Minibinder design against a Halomonas opioid growth factor receptor-related protein

Target sequence: AFANDESLRMNHRHSLDVMLAFFGLMREEHHVQALPTLNMREHIWLKRGGHNHLRISRIIRSLHLCHQPALATAFQQAVIEIGTQQGVVSEQSVGYWRAVRLTAWHEARQ

Starting binder sequence: QEILSEKELEEFALEIARKMKEKGYPESIFFSIKKLKSLVELMKAAGFTKKDVEKASKDFFKRSKESDPKEVLDDFIIDIFLAMAQ

Predicted complex (target, then binder):
């Protein structure tokens, strides 16, 4: 059960895909998009501000820390775009989500 | 700690669905066989033990009395994902 274990990485991607479905989203390779059934009544992350908006930041960070930066970027972009276009997420929440990549990846890239 | 059978996990997921129905959420949103199976698969992948399910059930029931159960469910799903990512 190490960072190199492909079955752990597949399990992690599977858990992401399950979670995305509960958000009304889906993943295709490194692209996250809305399902046709996305709606604010069921997918309440689309609402203005909420407890899970900080958790969304934690999801983005988790994907970076598990060496899946393309998925982290795809998820981050999707929640910002879909949350503002099909939802009413606040600018504060968007700010939190947009900021996640800054510290760890700057150091790792140098 | 003993890992629960798939049937025991399905029973927990059905309790969640029943609570959602009591709070007025449309059955089509929360009783989807696909979503119920996905929740069960997530709990199995996370290695939920009987103790884990008992704790989750108590927490869900308690919090759902004071908060929107859909919000509690979303937090639960995210927390499982985060726990699996370590």

All structures and binding outcomes here are computed predictions, with no affinity measurements behind them.

1. F81Q+L82M alters helix 4 of the starting design, the current lead. Binder Phe81 lies against target His12, Ser15, Leu16, Met19, Ile59 and Leu63, and binder Leu82 against target Arg58 and Ile59. Predicted binding with F81Q+L82M worsens sharply. The variant cannot be placed reliably. Putting an amide on this largely hydrophobic patch is a plausible cause, though L82M may contribute.

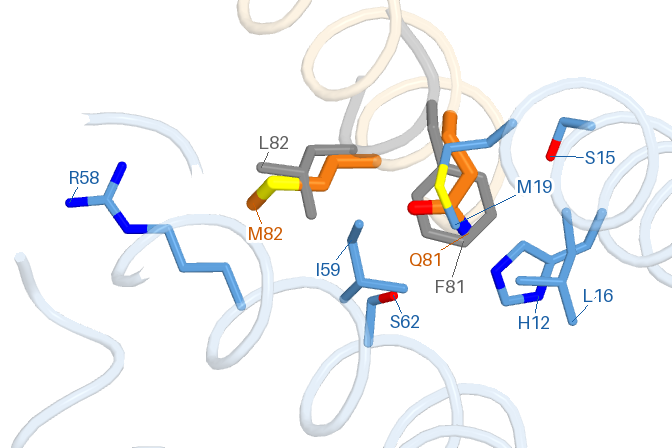
F81Q+L82M near target Leu16, Met19, Arg58 and Ile59, with old side chains gray, new ones orange and target residues blue. These views use one predicted model apiece and draw its polar contacts as dashes; only those that persist from model to model count as bonds in the text.

2. L39F+D74H changes binder Leu39 (helix 2), which grazes target Phe22, and binder Asp74 (helix 4), which grazes target Ile44 and Asn52. Once these changes are made, the binder is expected to grip far more loosely than the current lead. Phe39 stays marginal, while His74 meets target Phe23 and Ile44 and hydrogen-bonds to the Phe22 backbone. Binder Ile29 and Ala85 lose their contacts, so the histidine may shift the fit.

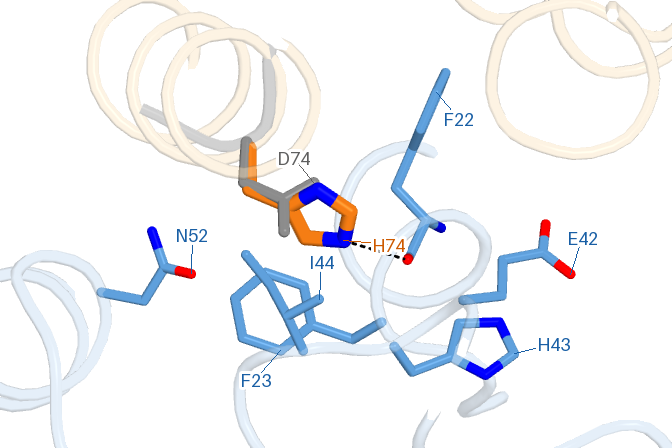
D74H with target Phe22, Phe23 and Ile44.

3. I29L+I77A+L82Q replaces binder Ile29 (helix 2), resting on target Glu42, and two helix 4 residues: Ile77, on target Met19 and Phe22, and Leu82, on target Arg58 and Ile59. Against the current lead, the variant's computed binding is judged far worse. No dependable complex emerges. Shortening position 77 and making 82 polar probably removes too much hydrophobic packing.

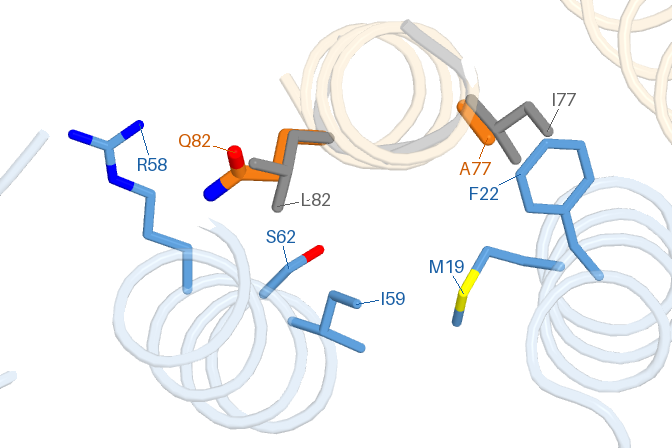
L82Q and I77A with target Met19, Phe22, Arg58 and Ile59.

4. D75W+D79Q+F81T replaces binder Asp75 and Asp79, both salt-bridged to target Arg55 from helix 4, and binder Phe81, on the patch around target Met19. For predicted binding, the combination is very harmful. The binding mode becomes uncertain. Losing both negative charges and the large ring could each account for this.

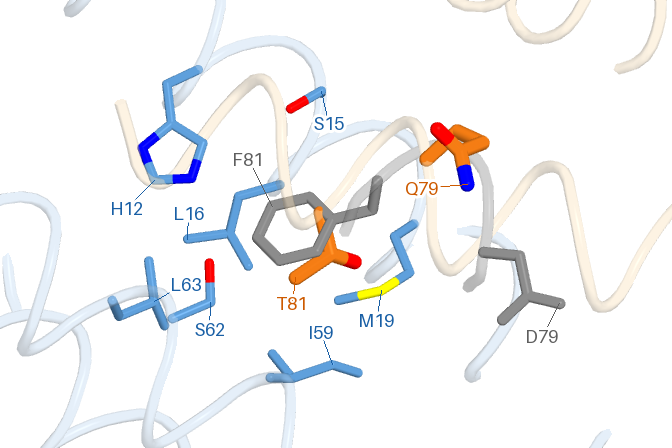
F81T and D79Q, overlaid on the earlier pose, with target Leu16, Met19 and Ile59.

5. I29K+F81L+L82F changes binder Ile29, beside target Glu42, and swaps the side chains of binder Phe81 and Leu82, which share target Ile59. My guess from the modelling is that this greatly weakens binding. The binder finds no convincing position. Both helix 4 positions remain hydrophobic, suggesting that shape matters too, although Lys29 could share the blame.

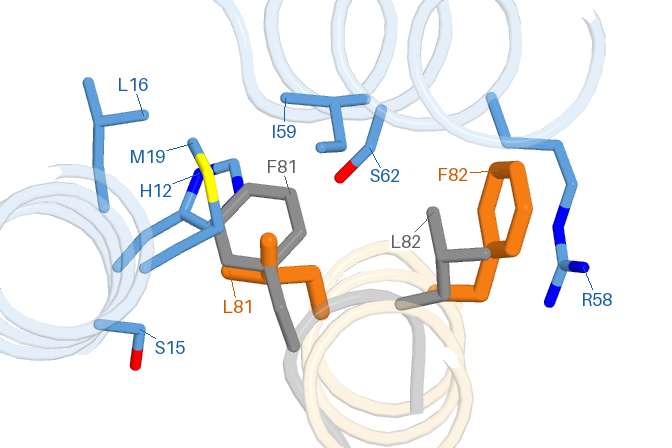
F81L+L82F with target Leu16, Met19, Arg58 and Ile59.

6. E41N+L42I+E71M changes binder Glu41 (helix 2), which skims target His14; binder Leu42, on target Ser15 and Val18; and binder Glu71 (helix 4), on target Ile44. The variant is predicted to bind about as well as the current lead, which stays. Asn41 has no lasting contact, Ile42 keeps the leucine's partners, and Met71 adds target His51 to Ile44. Largely preserved packing probably explains the tie.

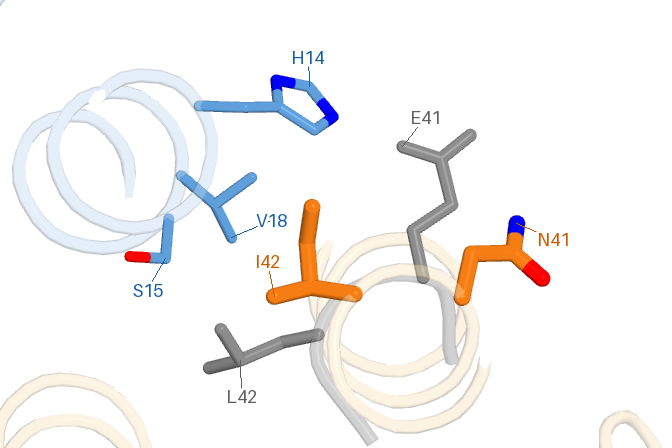
L42I and E41N with target His14, Ser15 and Val18.

7. K35R+L39F+A45Q alters helix 2. Binder Lys35 lies on target Phe22 and salt-bridges to Glu42, while binder Leu39 and Ala45 only brush target Phe22 and Asn11, respectively. Predicted binding holds, and the lead is unchanged. Arg35 gives up the salt bridge, Phe39 has no steady contact, and Gln45 stays peripheral. A new backbone hydrogen bond from binder Gly24 to target Arg41 may compensate. The tolerance of L39F here casts suspicion on D74H in design 2.

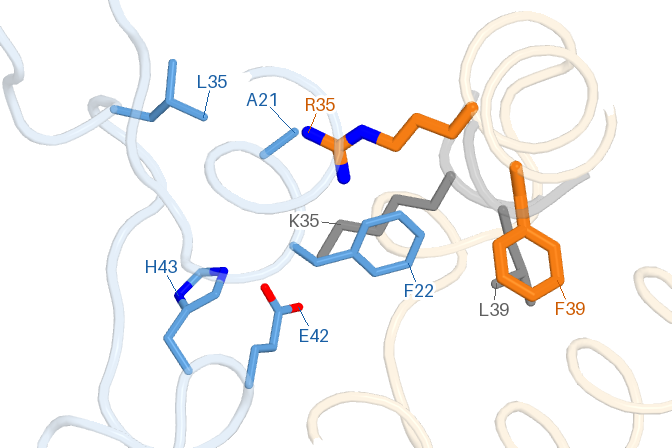
K35R and L39F with target Ala21, Phe22, Leu35 and Glu42.

8. K70Q+A85L changes opposite ends of helix 4. Binder Lys70 packs against target Glu42 and Ile44 and hydrogen-bonds to the Glu42 backbone; binder Ala85 touches target His12. With these changes, the binder is expected to grip more tightly, and this design becomes the current lead. Gln70 keeps only glancing contacts, but Leu85 spans target His12, Ser62 and Leu63, while binder Phe81 lets go of His12 and Leu63. The larger side chain at 85 plausibly covers surface that alanine cannot reach, though neither change is tested alone.

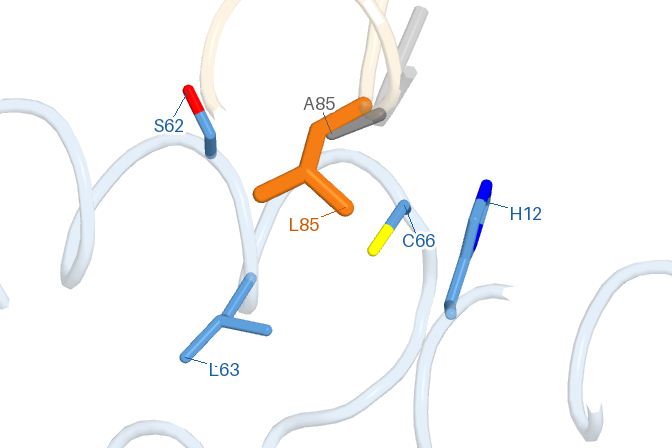
A85L with target His12, Ser62, Leu63 and Cys66.

9. A45L+K58D+F81Y changes binder Ala45, just reaching target Asn11 and Ser15; binder Lys58 (helix 3), with no steady contact; and binder Phe81, now on target Ser15, Leu16, Met19 and Ile59. The variant's computed binding is judged better than the current lead's, so all three changes carry forward. Leu45 settles on target His14 and Ser15, Asp58 stays out of contact, and Tyr81 keeps the phenylalanine's partners. Binder Leu85 gains target Cys66, while binder Met84 loses its contacts. Extra leucine packing beside a preserved ring may explain the gain.

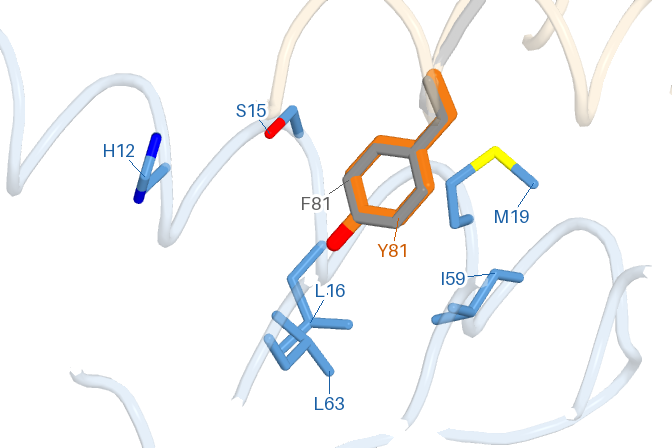
F81Y with target Ser15, Leu16, Met19 and Ile59.

10. E41P+D74N replaces binder Glu41, now hydrogen-bonded to target His14 and resting on Val18, and binder Asp74, now against target Phe22 and Ile44. For modelled binding, the pair is very harmful. Asn74 keeps both partners, but Pro41 only skims His14, and binder Leu45 slips from target His14 and Ser15 to Asn11. Proline may distort helix 2, and the lost charge at 74 may also matter.

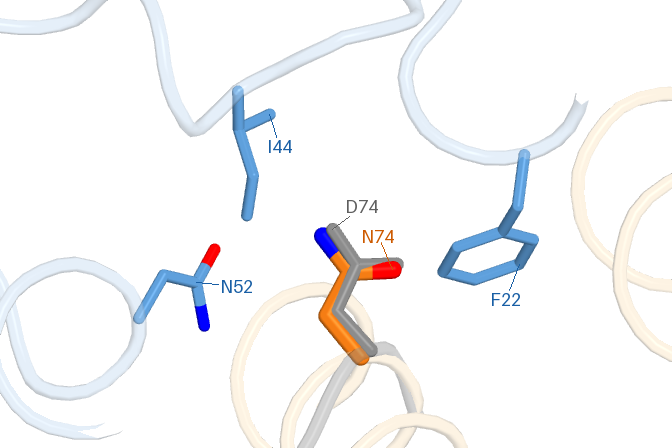
D74N with target Phe22, Ile44 and Asn52.

11. E41V+D75F+D79N changes binder Glu41, on target His14 and Val18, and binder Asp75 and Asp79, which pair with target Arg55. Asp75 also hydrogen-bonds to target His51. I read the prediction as a severe weakening of binding. No reliable placement results. As in design 4, Arg55 loses both acidic partners, which points to the importance of those salt bridges.

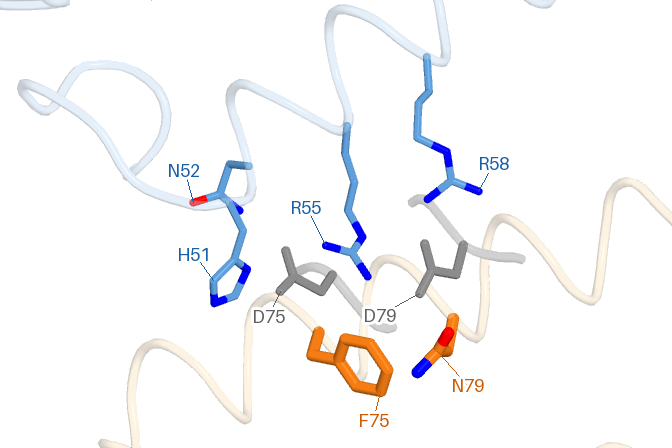
D75F and D79N, overlaid on the earlier pose, with target His51, Arg55 and Arg58.

12. L42F+D74V+L82S changes binder Leu42, on target Val18 and Met19; binder Asp74, on target Phe22 and Ile44; and binder Leu82, on target Arg58 and Ile59. The variant is expected to bind far less avidly than the current lead. Phe42 adds target Ser15, and Val74 moves to target Phe23, Ile44 and Asn52. Ser82 hardly reaches Ile59, and binder Leu85 leaves target Cys66, so looser packing at the end of helix 4 may be responsible.

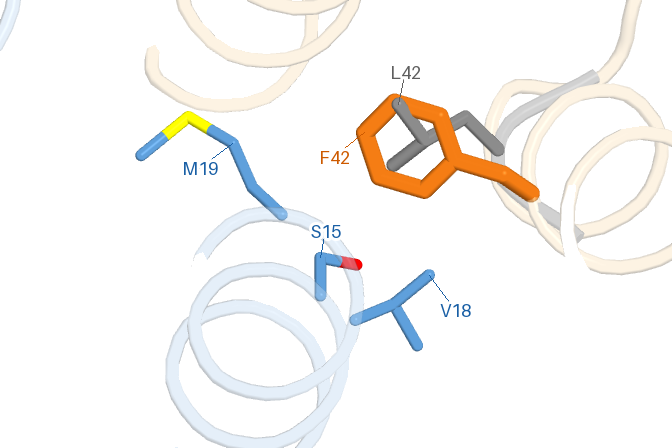
L42F with target Ser15, Val18 and Met19.

13. E41K+D74E reverses the charge of binder Glu41, hydrogen-bonded to target His14, and lengthens binder Asp74, beside target Phe22 and Ile44. Predicted binding worsens. Lys41 retains only target Val18, while Glu74 gains hydrogen bonds to target Asn52 and the backbone of Ile44 and Trp45. Binder Leu42 loses target Met19, and binder Ile78 loses target Phe22. The new polar bonds apparently fail to repay the lost contacts.

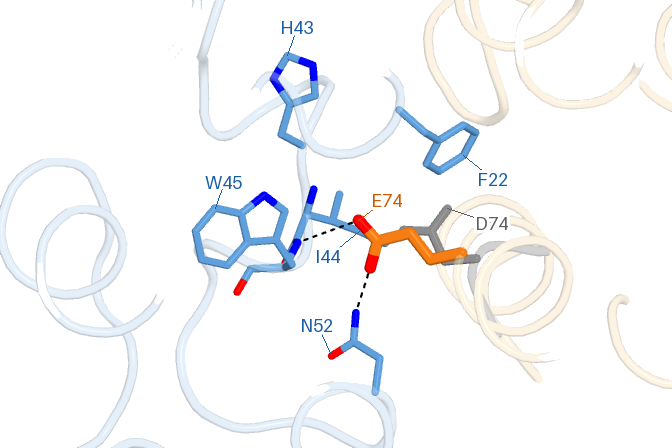
D74E with target Phe22, Ile44, Trp45 and Asn52.

14. L42F+D74N+L82W enlarges binder Leu42, on target Val18 and Met19, and binder Leu82, on target Arg58 and Ile59, and neutralizes binder Asp74, beside target Phe22 and Ile44. Once this is done, the modelled grip is much looser than the current lead's. Phe42 trades Met19 for target Ser15, Trp82 trades Ile59 for target Ser62, and Asn74 makes only light contact. The bulky rings may hold the binder off the hydrophobic surface.

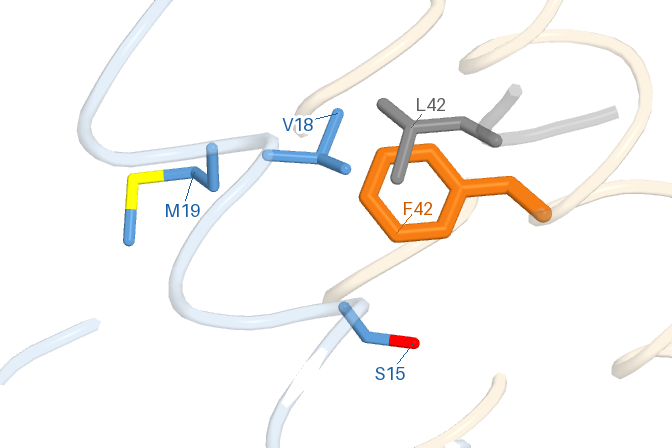
L42F with target Ser15, Val18 and Met19.

15. I29Y+S32T+A83G changes binder Ile29, now grazing target Arg41; binder Ser32 (helix 2), hydrogen-bonded to target Glu42; and binder Ala83 (helix 4), with no steady contact. Its computed binding is judged better, making it the current lead. None of the new residues touches the target consistently, and binder Glu41 loses its hydrogen bond to target His14. The contacts do not explain the gain.

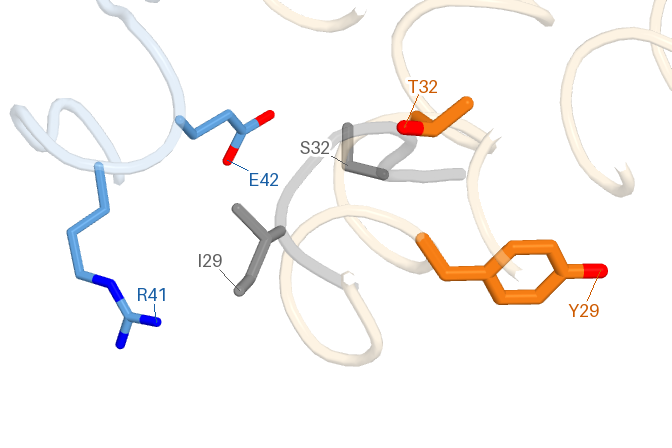
S32T and I29Y with target Arg41 and Glu42.

16. D75L+Y81H replaces binder Asp75, against target His51 and salt-bridged to Arg55, and binder Tyr81, on target Ser15, Leu16, Met19 and Ile59. For predicted binding, these changes are very harmful. The complex has no well-defined arrangement. Leucine cannot pair with arginine, and histidine, though aromatic, is smaller and more polar than tyrosine; either could be decisive.

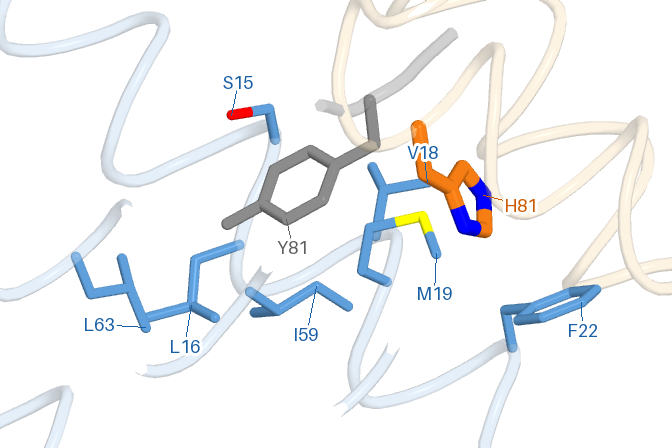
Y81H, overlaid on the earlier pose, with target Ser15, Leu16, Met19 and Ile59.

17. E27Q+E71D+I77D changes binder Glu27 (helix 2), brushing target Arg41; binder Glu71, on target His51; and binder Ile77, on target Met19 and Phe22. My reading is that predicted binding weakens greatly. The binder's position becomes unreliable. Asp77 is the likeliest cause, since burying a charge against nonpolar side chains is costly.

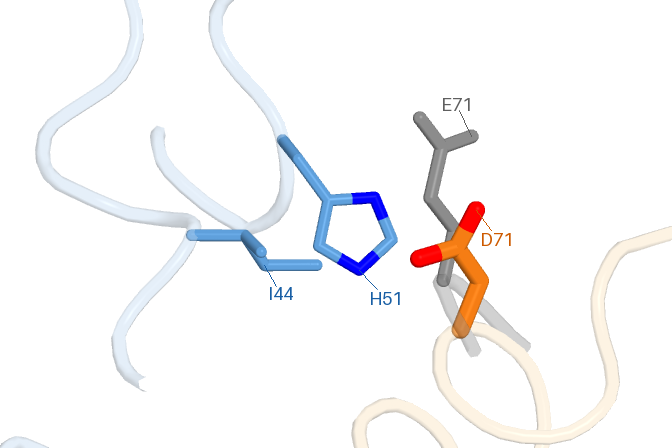
E71D with target Ile44 and His51.

18. E41L+A46F+I78T changes binder Glu41, on target Val18; binder Ala46 (helix 2), with no steady contact; and binder Ile78 (helix 4), on target Phe22, Phe23, Arg55 and Ile59. The variant is predicted to bind about as well as the current lead, which stays. Leu41 keeps Val18, Phe46 reaches target Ser15, and Thr78 touches just target Met19 and Arg55. These contacts, with a new salt bridge from binder Asp79 to target Arg58, may offset the isoleucine's lost packing.

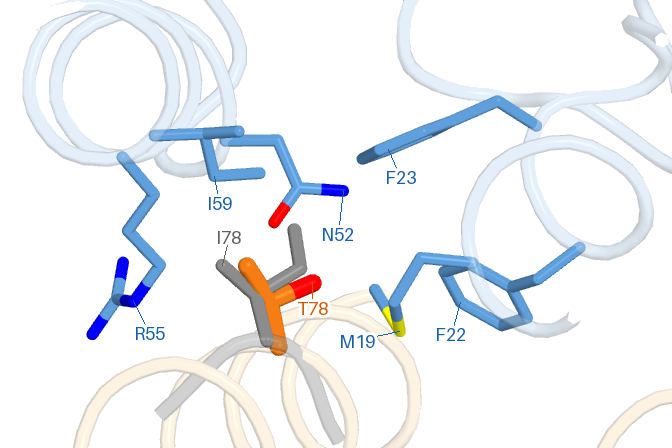
I78T with target Met19, Phe22, Phe23, Arg55 and Ile59.

The best overall is design 15, carrying I29Y+S32T+A45L+K58D+K70Q+F81Y+A83G+A85L. It is predicted to bind far better than the start, with a confidently modelled interface.

Final binder sequence: QEILSEKELEEFALEIARKMKEKGYPESYFFTIKKLKSLVELMKLAGFTKKDVEKASDDFFKRSKESDPQEVLDDFIIDIYLGMLQ

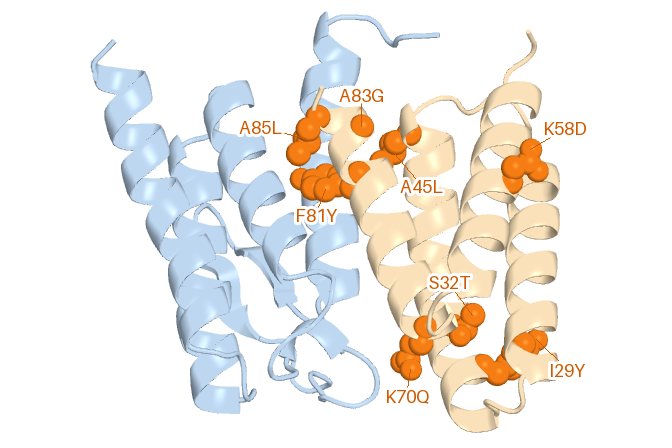
The final complex, with the target pale blue, the binder pale orange and side chains that differ from the start as orange spheres.

Because the changes come in groups, preferences at single positions are inferences. The predictions favor hydrophobic coverage of target Leu16, Met19, Phe22 and Ile59 by binder helix 4: isoleucine at 77, phenylalanine or tyrosine at 81, and leucine at 82. Binder Ile78 shares this surface, though threonine is tolerated alongside other changes. Leucine at 85 extends the coverage to target Ser62 and Cys66. Target Arg55 appears to want binder Asp75 and Asp79 as charge partners. On binder helix 2, the predictions favor leucine or isoleucine at 42, against target Val18, and leucine at 45, against target His14 and Ser15. Binder positions 35, 41 and 71 allow some variation.

The predictions argue against small or charged residues at binder position 77, smaller side chains at 81, bulky rings at 42 or 82, proline at 41, and loss of the acids facing target Arg55. Every design that replaces binder Asp74 or Leu82 is predicted to bind less well, even when it adds hydrogen bonds, so the modelling favors keeping both.